# Mutating a helical minibinder against a STAS/SEC14 domain-containing protein

The site on this Bacteroidota STAS/SEC14 domain-containing protein posed a mixed chemical problem. Its mostly helical surface offered nonpolar side chains (V75, V78, L105, F106, L109, V112 and A113) alongside acids (E37 and D79), bases (K108 and K118) and glutamines (Q115 to Q117). A binder had to cover the hydrophobic patch while leaving the polar groups access to water or a suitable partner.

Target sequence: MVTVERIKNAAGDIYAILSYEPNKNYLLMKWVGYSSEDEVKQASMKMIAWQQSEGVAKNCRVHVHDTKEIEGAWVGVVDWINNDMFPRCYQAGLRYNLSITSPDLFSKLSSVALQQQKSWQVPTILFESLVQAEHWISLHIKPL

Starting binder sequence: NSEIEKQVDEVIEELKEMLEESKGDPIKYSLVKELIEYLKENKSYITSSEIRDVRIFIRLYRRQ

Co-folded model of the target and the binder:
């Protein structure tokens, strides 16, 4: 696991950590604490930029979101993810969006709302742990 | 406040309709039920931001 960026809000607090796992070839975003809709979009733009550059070069097919420590809702960005982010990442080779679910009710609602959009380009699959998501990757993603 | 609480009652009624529509999907059913219980239990503390989020959720869930 290689840290790409520790993403800070205006107050200087880290609210997301972007990392790449070369052994299983996936991009990870770990969300920590509260994020506004704009902050979620700003961090997601960094994932798009990575996917369009390093993701193409590495043939990265998978993004993983660890939401276990997220606080609050992001349901207001679901349409943007489905209609803007996923199409752009799909063109850059992304095929699956895996999410480690949060115990927070409003974050769970947001995750399920995204999955229910049933994107044919980038389906969202929910897991209870990173171990389970990595197991799914080993079964469904061809090794380099 | 009575305006926010009126809006909470309105979204609860919509969620009850969704609950009936979700009987064939255990994940949806459990989640919608949990949301209804949360809104009822916390009615006097629900913020306008939370109501906005619930309305967005309803729209997205019922889209399909």
């Amino acid at each position: 696991m290689v840290t790409v960026e520790r993403i800070k809000n205006a107050a200087g607090d880290i609210y997301a950590i972007l990392s790449y796992e070369p052994n299983k070839n996936y991009l990870l975003m770990k969300w920590v604490g509260y994020s506004s809709e704009d902050e979620v979009k700003q961090a997601s733009m960094k994932m798009i930029a990575w996917q369009q550059s390093e993701g193409v070069a590495k043939n990265c097919r998978v993004h993983v979101h660890d939401t276990k420590e997220i606080e609050g809702a992001w349901v207001g960005v679901v349409d943007w993810i489905n209609n803007d982010m996923f199409p752009r990442c799909y063109q850059a080779g992304l095929r699956y969006n895996l999410s480690i679910t949060s115990p927070d009710l409003f974050s769970k609602l947001s995750s399920v709302a995204l999955q229910q959009q049933k994107s044919w380009q980038v389906p969202t699959i929910l897991f209870e742990s990173l171990v389970q998501a990595e197991h799914w990757i080993s079964l469904h993603i061809k090794p380099l | 406040n009575s305006e926010i609480e009126k809006q909470v009652d309105e979204v609860i009624e919509e969620l009850k309709e969704m609950l009936e529509e979700s009987k064939g999907d255990p994940i949806k059913y459990s989640l919608v039920k949990e949301l209804i219980e949360y809104l009822k239990e916390n009615k006097s503390y629900i913020t306008s931001s939370e109501i906005r989020d619930v309305r967005i959720f309803i729209r997205l869930y019922r889209r399909q």

The 64-residue binder met the site with its second and third helices. All structures and changes in binding described here were computed, and none was checked by experiment. Each mutant was built from and compared with the reference, meaning the best design up to that point.

## K28D+L35H+I56V

Predicted affinity fell sharply with K28D+L35H+I56V. In the starting binder, K28 grazed the target's Q116, L35 lay against its L109, and I56 covered its V75 and G76. The mutant could not be placed reliably on the target. A polar histidine and a shorter valine may have thinned the hydrophobic cover, though neither was tested alone. The starting design remained the reference.

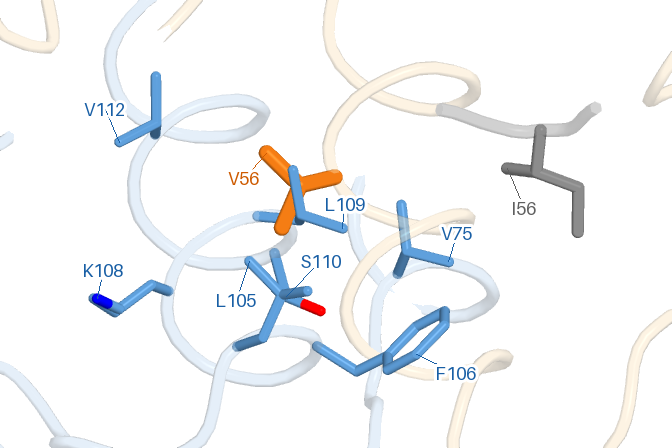
I56V, with the mutant laid onto the earlier pose near target V75, F106 and L109; close-ups show the old side chain in gray, the new one in orange and target residues in blue. Here and below, any dashes link polar atoms that lie close in one sampled model; only those that persist from model to model count as bonds in the text.

## K6R+E41K

K6R+E41K came out ahead in the prediction and became the reference. Neither position, in helices 1 and 2 respectively, touched the target consistently before or after. Elsewhere, the backbones of binder L60 and Y61 gained hydrogen bonds to target Q117 and Q116, while Y61 left target V112. The added positive charge might have acted indirectly, but the contacts did not reveal how.

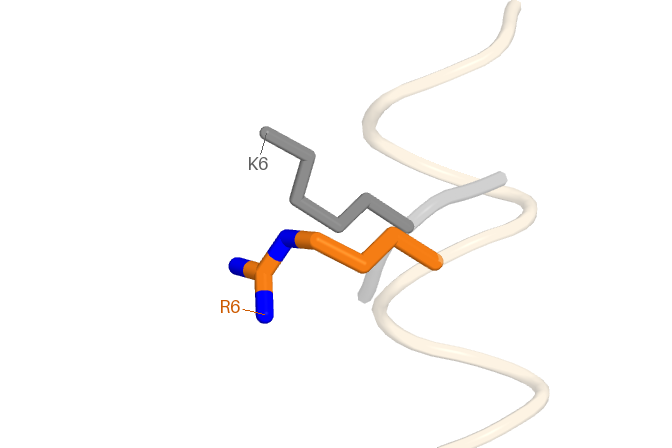
K6R, with no target residue near enough to be drawn.

## E50N

E50N was expected to reduce affinity and was not retained. Glutamate and asparagine both rested against the target's F106 at this helix 3 position. Around them, binder K28 and L35 gained contacts with target Q116 and F106, but D53 lost target F106, and L60 lost target A113 and its backbone hydrogen bond to Q117. The shorter, neutral side chain may have altered how helix 3 sat in this background.

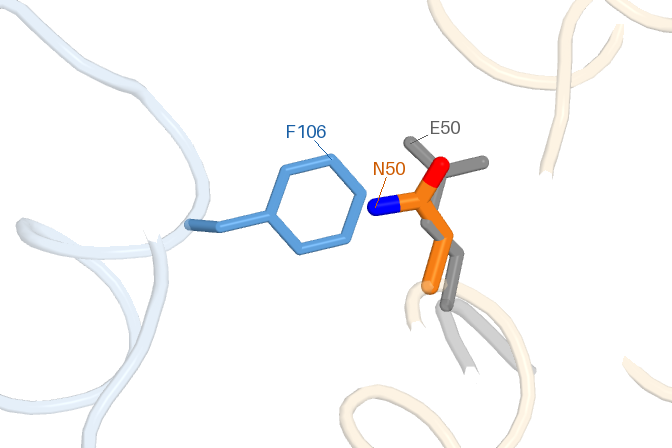
E50N beside the target's F106.

## F57W

F57W was predicted to impair binding severely. The phenylalanine in helix 3 had packed against target L109. Tryptophan kept that contact, reached target V75 and hydrogen-bonded to the L109 backbone. However, binder K28 and L60 lost their hydrogen bonds to target Q116 and Q117, and D53 parted from target F106. The larger ring probably gained its own contacts at the expense of the surrounding fit, and F57 stayed.

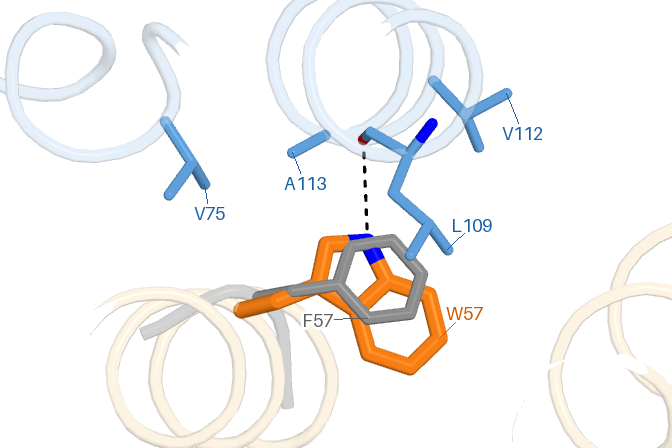
F57W among target V75, L109, V112 and A113.

## E34Y+E50Q+L60T

E34Y+E50Q+L60T came out far behind in the prediction and was discarded. No dependable complex was modelled. In the reference, binder E34 touched target L105 and formed a salt bridge with K108, E50 met target F106, and L60 lay against target V78, A113 and Q117. Tyrosine could not supply the charge for the bridge, and threonine offered less nonpolar reach than leucine. Either could have contributed.

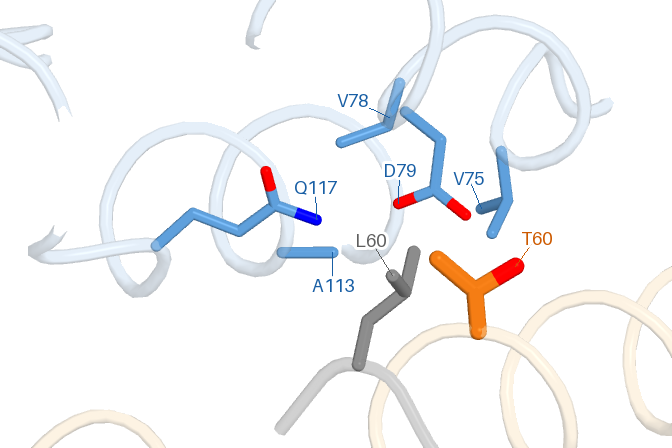
L60T near target V78, A113 and Q117.

## L31F

L31F was expected to enhance affinity, and it was carried forward. Leucine in helix 2 had contacted the target's K108, L109 and V112, and phenylalanine extended that cover to L105. The broad ring plausibly suited this stretch of aliphatic surface.

The surroundings adjusted too. Binder D25 gained a hydrogen bond to target Q116 and a salt bridge to K118, and F57 reached target V112. Binder L60 lost target A113, and the backbone hydrogen bonds from L60 and Y61 disappeared, so the predicted gain did not require them.

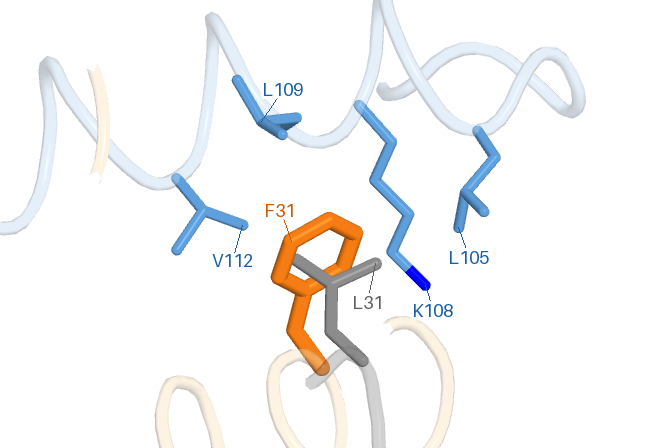
L31F against target L105, K108, L109 and V112.

## D25E+F57M+L60E

With D25E+F57M+L60E, predicted affinity dropped steeply, and the reference stood. The mutant had no trustworthy binding mode. Binder D25 had engaged target Q116 and K118 from a loop, F57 had covered target L109, V112 and A113, and L60 had met target V78. Methionine gave up the rigid ring, while glutamate at position 60 would have put an acid beside V78 and near the target's D79. Both seemed poor matches, but their effects could not be separated.

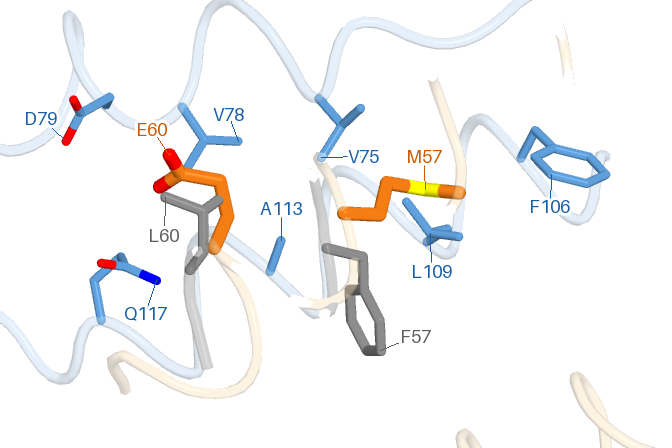
F57M+L60E, laid onto the earlier pose near target V78, D79, L109 and A113.

## F31L+E34Q+R63Y

F31L+E34Q+R63Y was expected to be a much weaker binder and was set aside. Leucine at position 31 retained only target V112 from the ring's footprint. Binder Q34 lost the salt bridge to target K108 and merely brushed L105, while Y63 gave up the bridge to target D79. Binder D25 also lost its partners. New packing by binder L35, D53 and Y61 apparently did not offset the combined loss of cover and charge pairing.

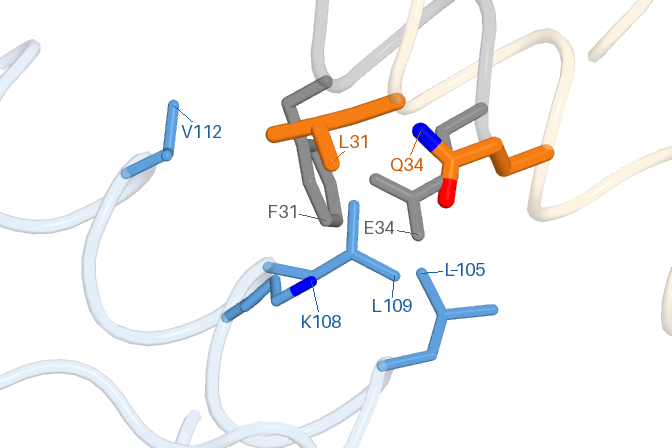
F31L+E34Q beside target L105, K108, L109 and V112.

## E34D+Y38I+F57H

The prediction put E34D+Y38I+F57H far behind the reference, which was kept. The mutant's position on the target was uncertain. Aspartate preserved the charge of binder E34 but had less reach toward target K108. Isoleucine removed the Y38 ring from target L105 and F106, and histidine introduced polarity where F57 had faced target L109, V112 and A113. Any of these could have weakened the fit.

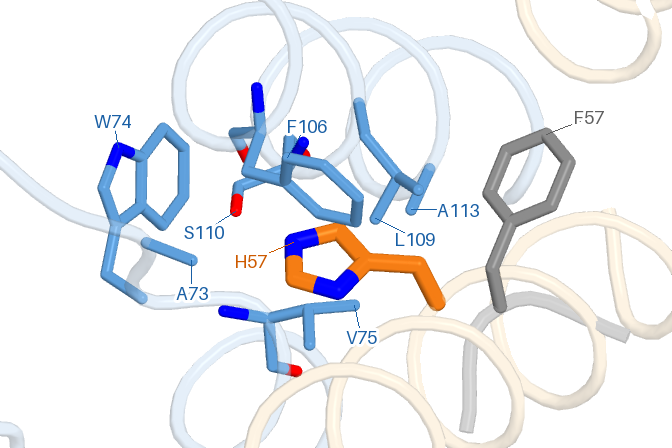
F57H, laid onto the earlier pose near target V75, F106, L109 and A113.

## E50L+V54T

E50L+V54T was predicted to impair binding greatly and went no further. Both helix 3 positions had touched the target's F106. Leucine maintained that contact and binder L35 joined it, but T54 only skimmed target F106 and L109. Threonine resembles valine in shape, so placing its hydroxyl by a nonpolar surface was a plausible cost, although E50L could have shared the blame.

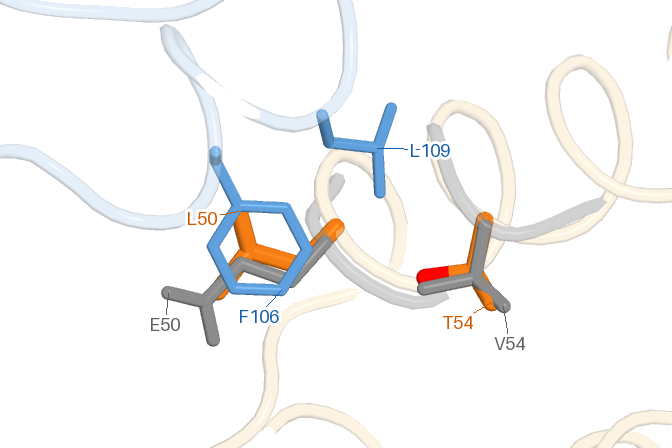
E50L+V54T next to target F106 and L109.

## R63Q

R63Q left predicted affinity essentially unchanged, and the arginine stayed. Near the end of helix 3, R63 had formed a salt bridge with the target's D79, which glutamine hardly reached. The bridge therefore seemed to add little, perhaps because water solvates such peripheral charges about as well as they stabilize each other.

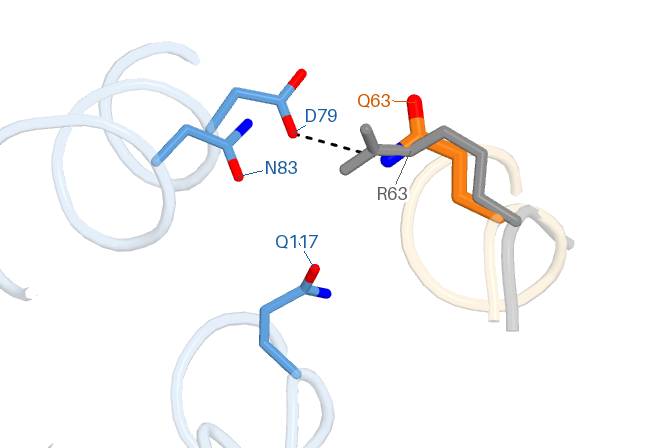
R63Q near target D79, N83 and Q117.

## E3V+I4T+I51V

E3V+I4T+I51V came out level with the reference in the prediction and was not adopted. Binder positions 3 and 4 in helix 1 and position 51 in helix 3 had no persistent target contact in either design. Binder L35 lost its contact with target L109 at no evident cost.

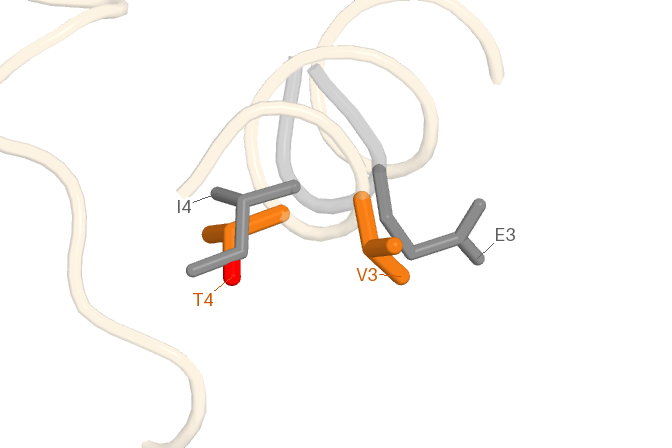
E3V+I4T, with no target residue close enough to appear.

## D53N

D53N was expected to reduce affinity markedly, so aspartate was retained. In helix 3, D53 touched target V75 and sat close to the like-charged target E37. Asparagine removed that apparent repulsion, kept V75 and added target A73. Yet binder V54 lost target F106, and the distant D25 lost target Q116 and K118. The local contacts did not explain the penalty, though the remote losses suggested a shift in the binder's seating.

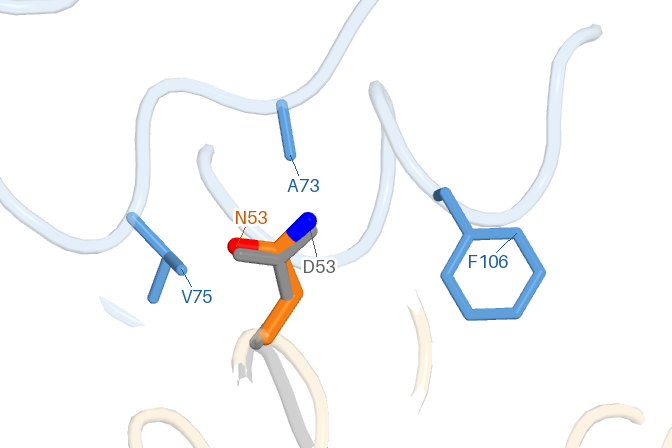
D53N among target A73, V75 and F106.

## D53G+V54A+Q64I

Predicted affinity fell a long way for D53G+V54A+Q64I, which was dropped. No convincing complex emerged. Glycine and alanine cut back the side chains that had met target V75 and F106, and glycine may also have loosened helix 3. At the binder's C terminus, isoleucine could not reproduce the side-chain hydrogen bonding available to Q64, which had bonded to the backbone of target Q116.

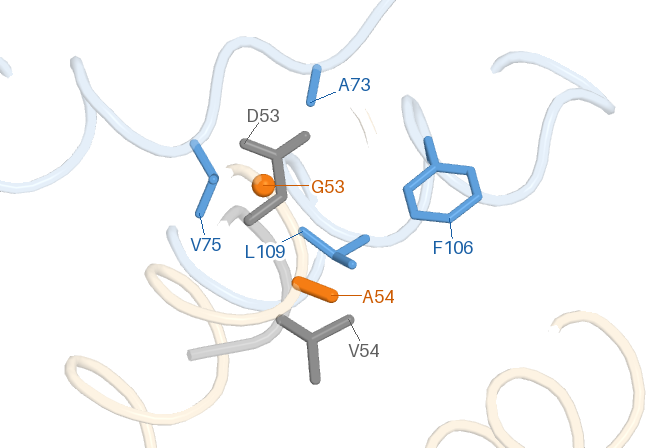
D53G+V54A near target A73, V75, F106 and L109.

## D25L+V54I+R63N

D25L+V54I+R63N was expected to be a far weaker binder, and the reference did not change. Binder L25 abandoned target Q116 and K118, and N63 abandoned target D79. Isoleucine at position 54 still contacted target F106, but binder L35 lost target L109. Since R63Q had shed the D79 bridge with little effect, suspicion fell more on the loop mutation or the extra bulk at position 54, without settling on either.

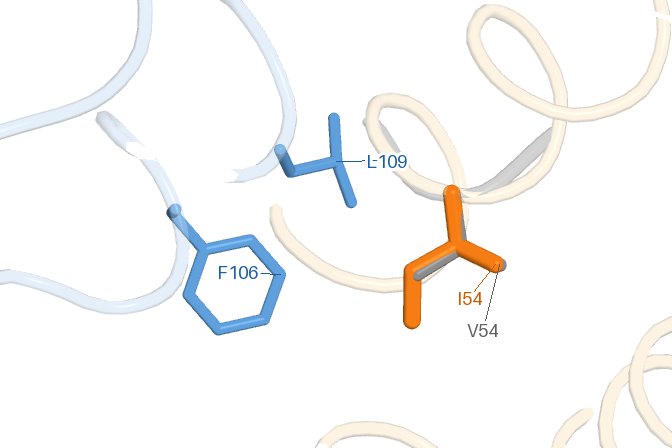
V54I beside target F106 and L109.

## F31V+R52N

The prediction for F31V+R52N was about even with the reference, which was retained. Binder V31 kept target L109 and V112 but lost L105 and K108, and N52 gave up the salt bridge from helix 3 to target E37. Binder D25 lost its partners as well. Meanwhile, binder D53 moved away from target E37 and met A73, and L60 recovered target A113 and its backbone hydrogen bond to Q117. These gains may have balanced the losses.

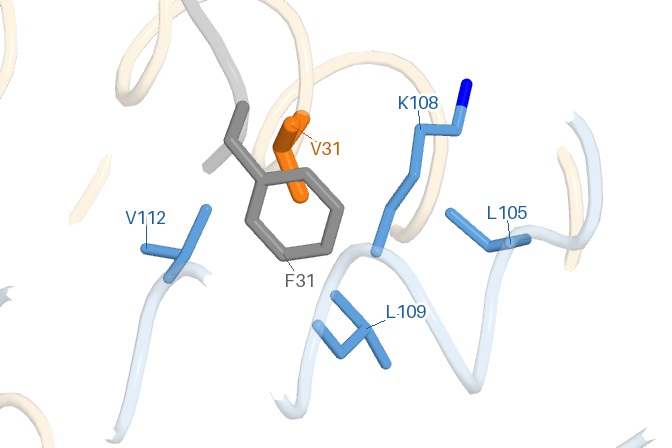
F31V facing target L105, K108, L109 and V112.

## K28V+S44P+E50N

K28V+S44P+E50N was predicted to improve binding and became the new reference. In helix 2, valine kept the packing that K28 had made with target Q116, though not its hydrogen bond. Binder position 44 remained away from the target, and N50 still touched target F106. Binder D25 lost its hydrogen bond to target Q116, and L35 lost target L109.

These contacts did not account for the gain. E50N alone had come out behind in an earlier background, so its effect either depended on context or was outweighed by the other mutations.

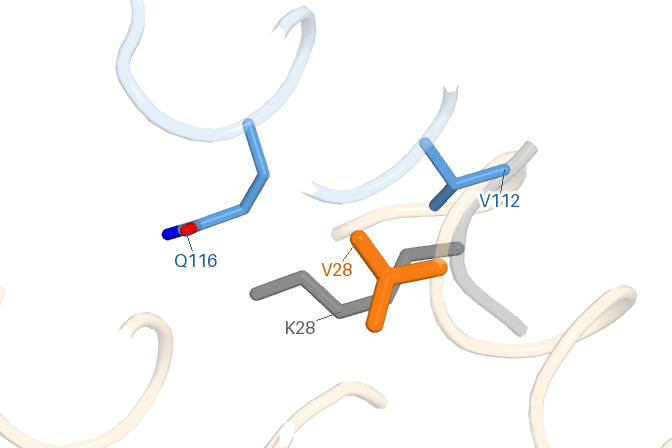
K28V near target V112 and Q116.

## I27F+E34Y+Y61H

I27F+E34Y+Y61H came out behind in the prediction and was not kept. In helix 2, phenylalanine turned the glancing contacts of I27 into packing against target V112 and L126, and binder L35 regained target L109. However, Y34 touched target L105 without the K108 salt bridge, and H61 lost the tyrosine's contact with target Q116. Those losses may have outweighed the added hydrophobic cover.

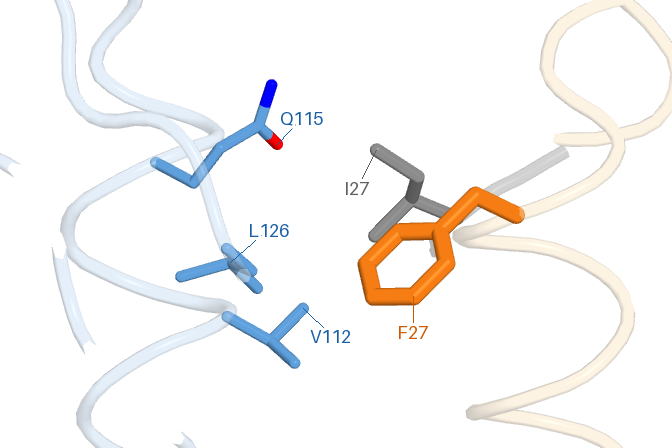
I27F near target V112, Q115 and L126.

## V54W

V54W was expected to reduce affinity substantially, and valine stayed. In this reference, V54 only lightly touched the target's F106 and L109. Tryptophan packed against both, but binder E34 lost its salt bridge to target K108. The bulky ring probably disturbed the fit of neighbouring helix 2, so that, as with F57W, more local contact came with weaker predicted binding.

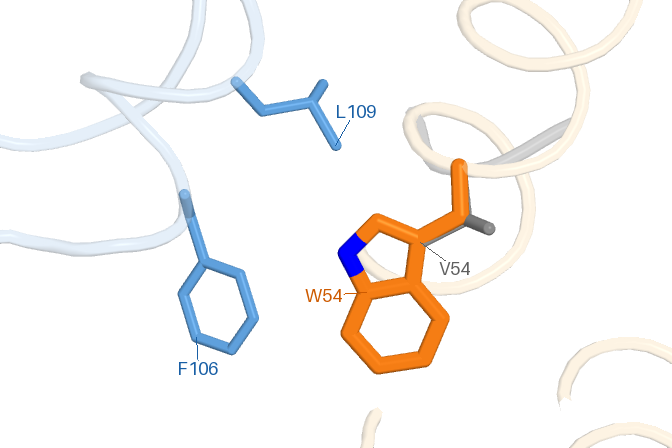
V54W against target F106 and L109.

## What the predictions favored at this site

The best design was the one reached with K28V+S44P+E50N, carrying K6R+K28V+L31F+E41K+S44P+E50N in all. It came out far ahead of the starting binder in the prediction, and its interface was modelled with confidence.

Final binder sequence: NSEIERQVDEVIEELKEMLEESKGDPIVYSFVKELIEYLKKNKPYITSSNIRDVRIFIRLYRRQ

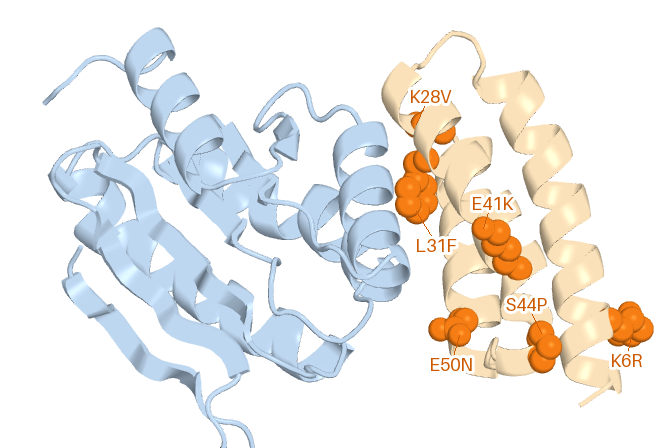
The whole final complex, with the target in pale blue, the binder in pale orange and side chains that differ from the start as orange spheres.

The predictions favored hydrophobic cover of carefully matched size. Binder F31 spanned target L105, K108, L109 and V112, and L31F was the only mutation to raise predicted affinity on its own, although valine was tolerated there alongside R52N. Binder F57 covered target L109, V112 and A113, and every mutant replacing it came out far behind. The same held for the small, nonpolar V54. Completing the patch, binder L35 and Y38 met target L105, Y38 and N50 met F106, I56 met V75, and L60 met V78. Their individual roles were less certain.

Among the charged positions, the predictions favored aspartate at binder position 53 despite its proximity to target E37. They also supported glutamate at position 34, opposite target K108, although E34 was never mutated alone. The salt bridges from binder D25 to target K118, R52 to E37 and R63 to D79 seemed more negotiable, since each was lost in a mutant with little predicted change. Binder V28, Y61, R63 and Q64 lined target Q116 and Q117, where hydrogen bonds came and went without consistently tracking the outcome.

The clearest mutations to avoid, according to the predictions, were tryptophan at binder positions 54 or 57 and asparagine at 53. Evidence from combined mutants also argued against polar replacements at 35, 54, 57 and 60. Overall, the predictions favored side chains that covered the target's nonpolar patch while preserving the fit of both binder helices.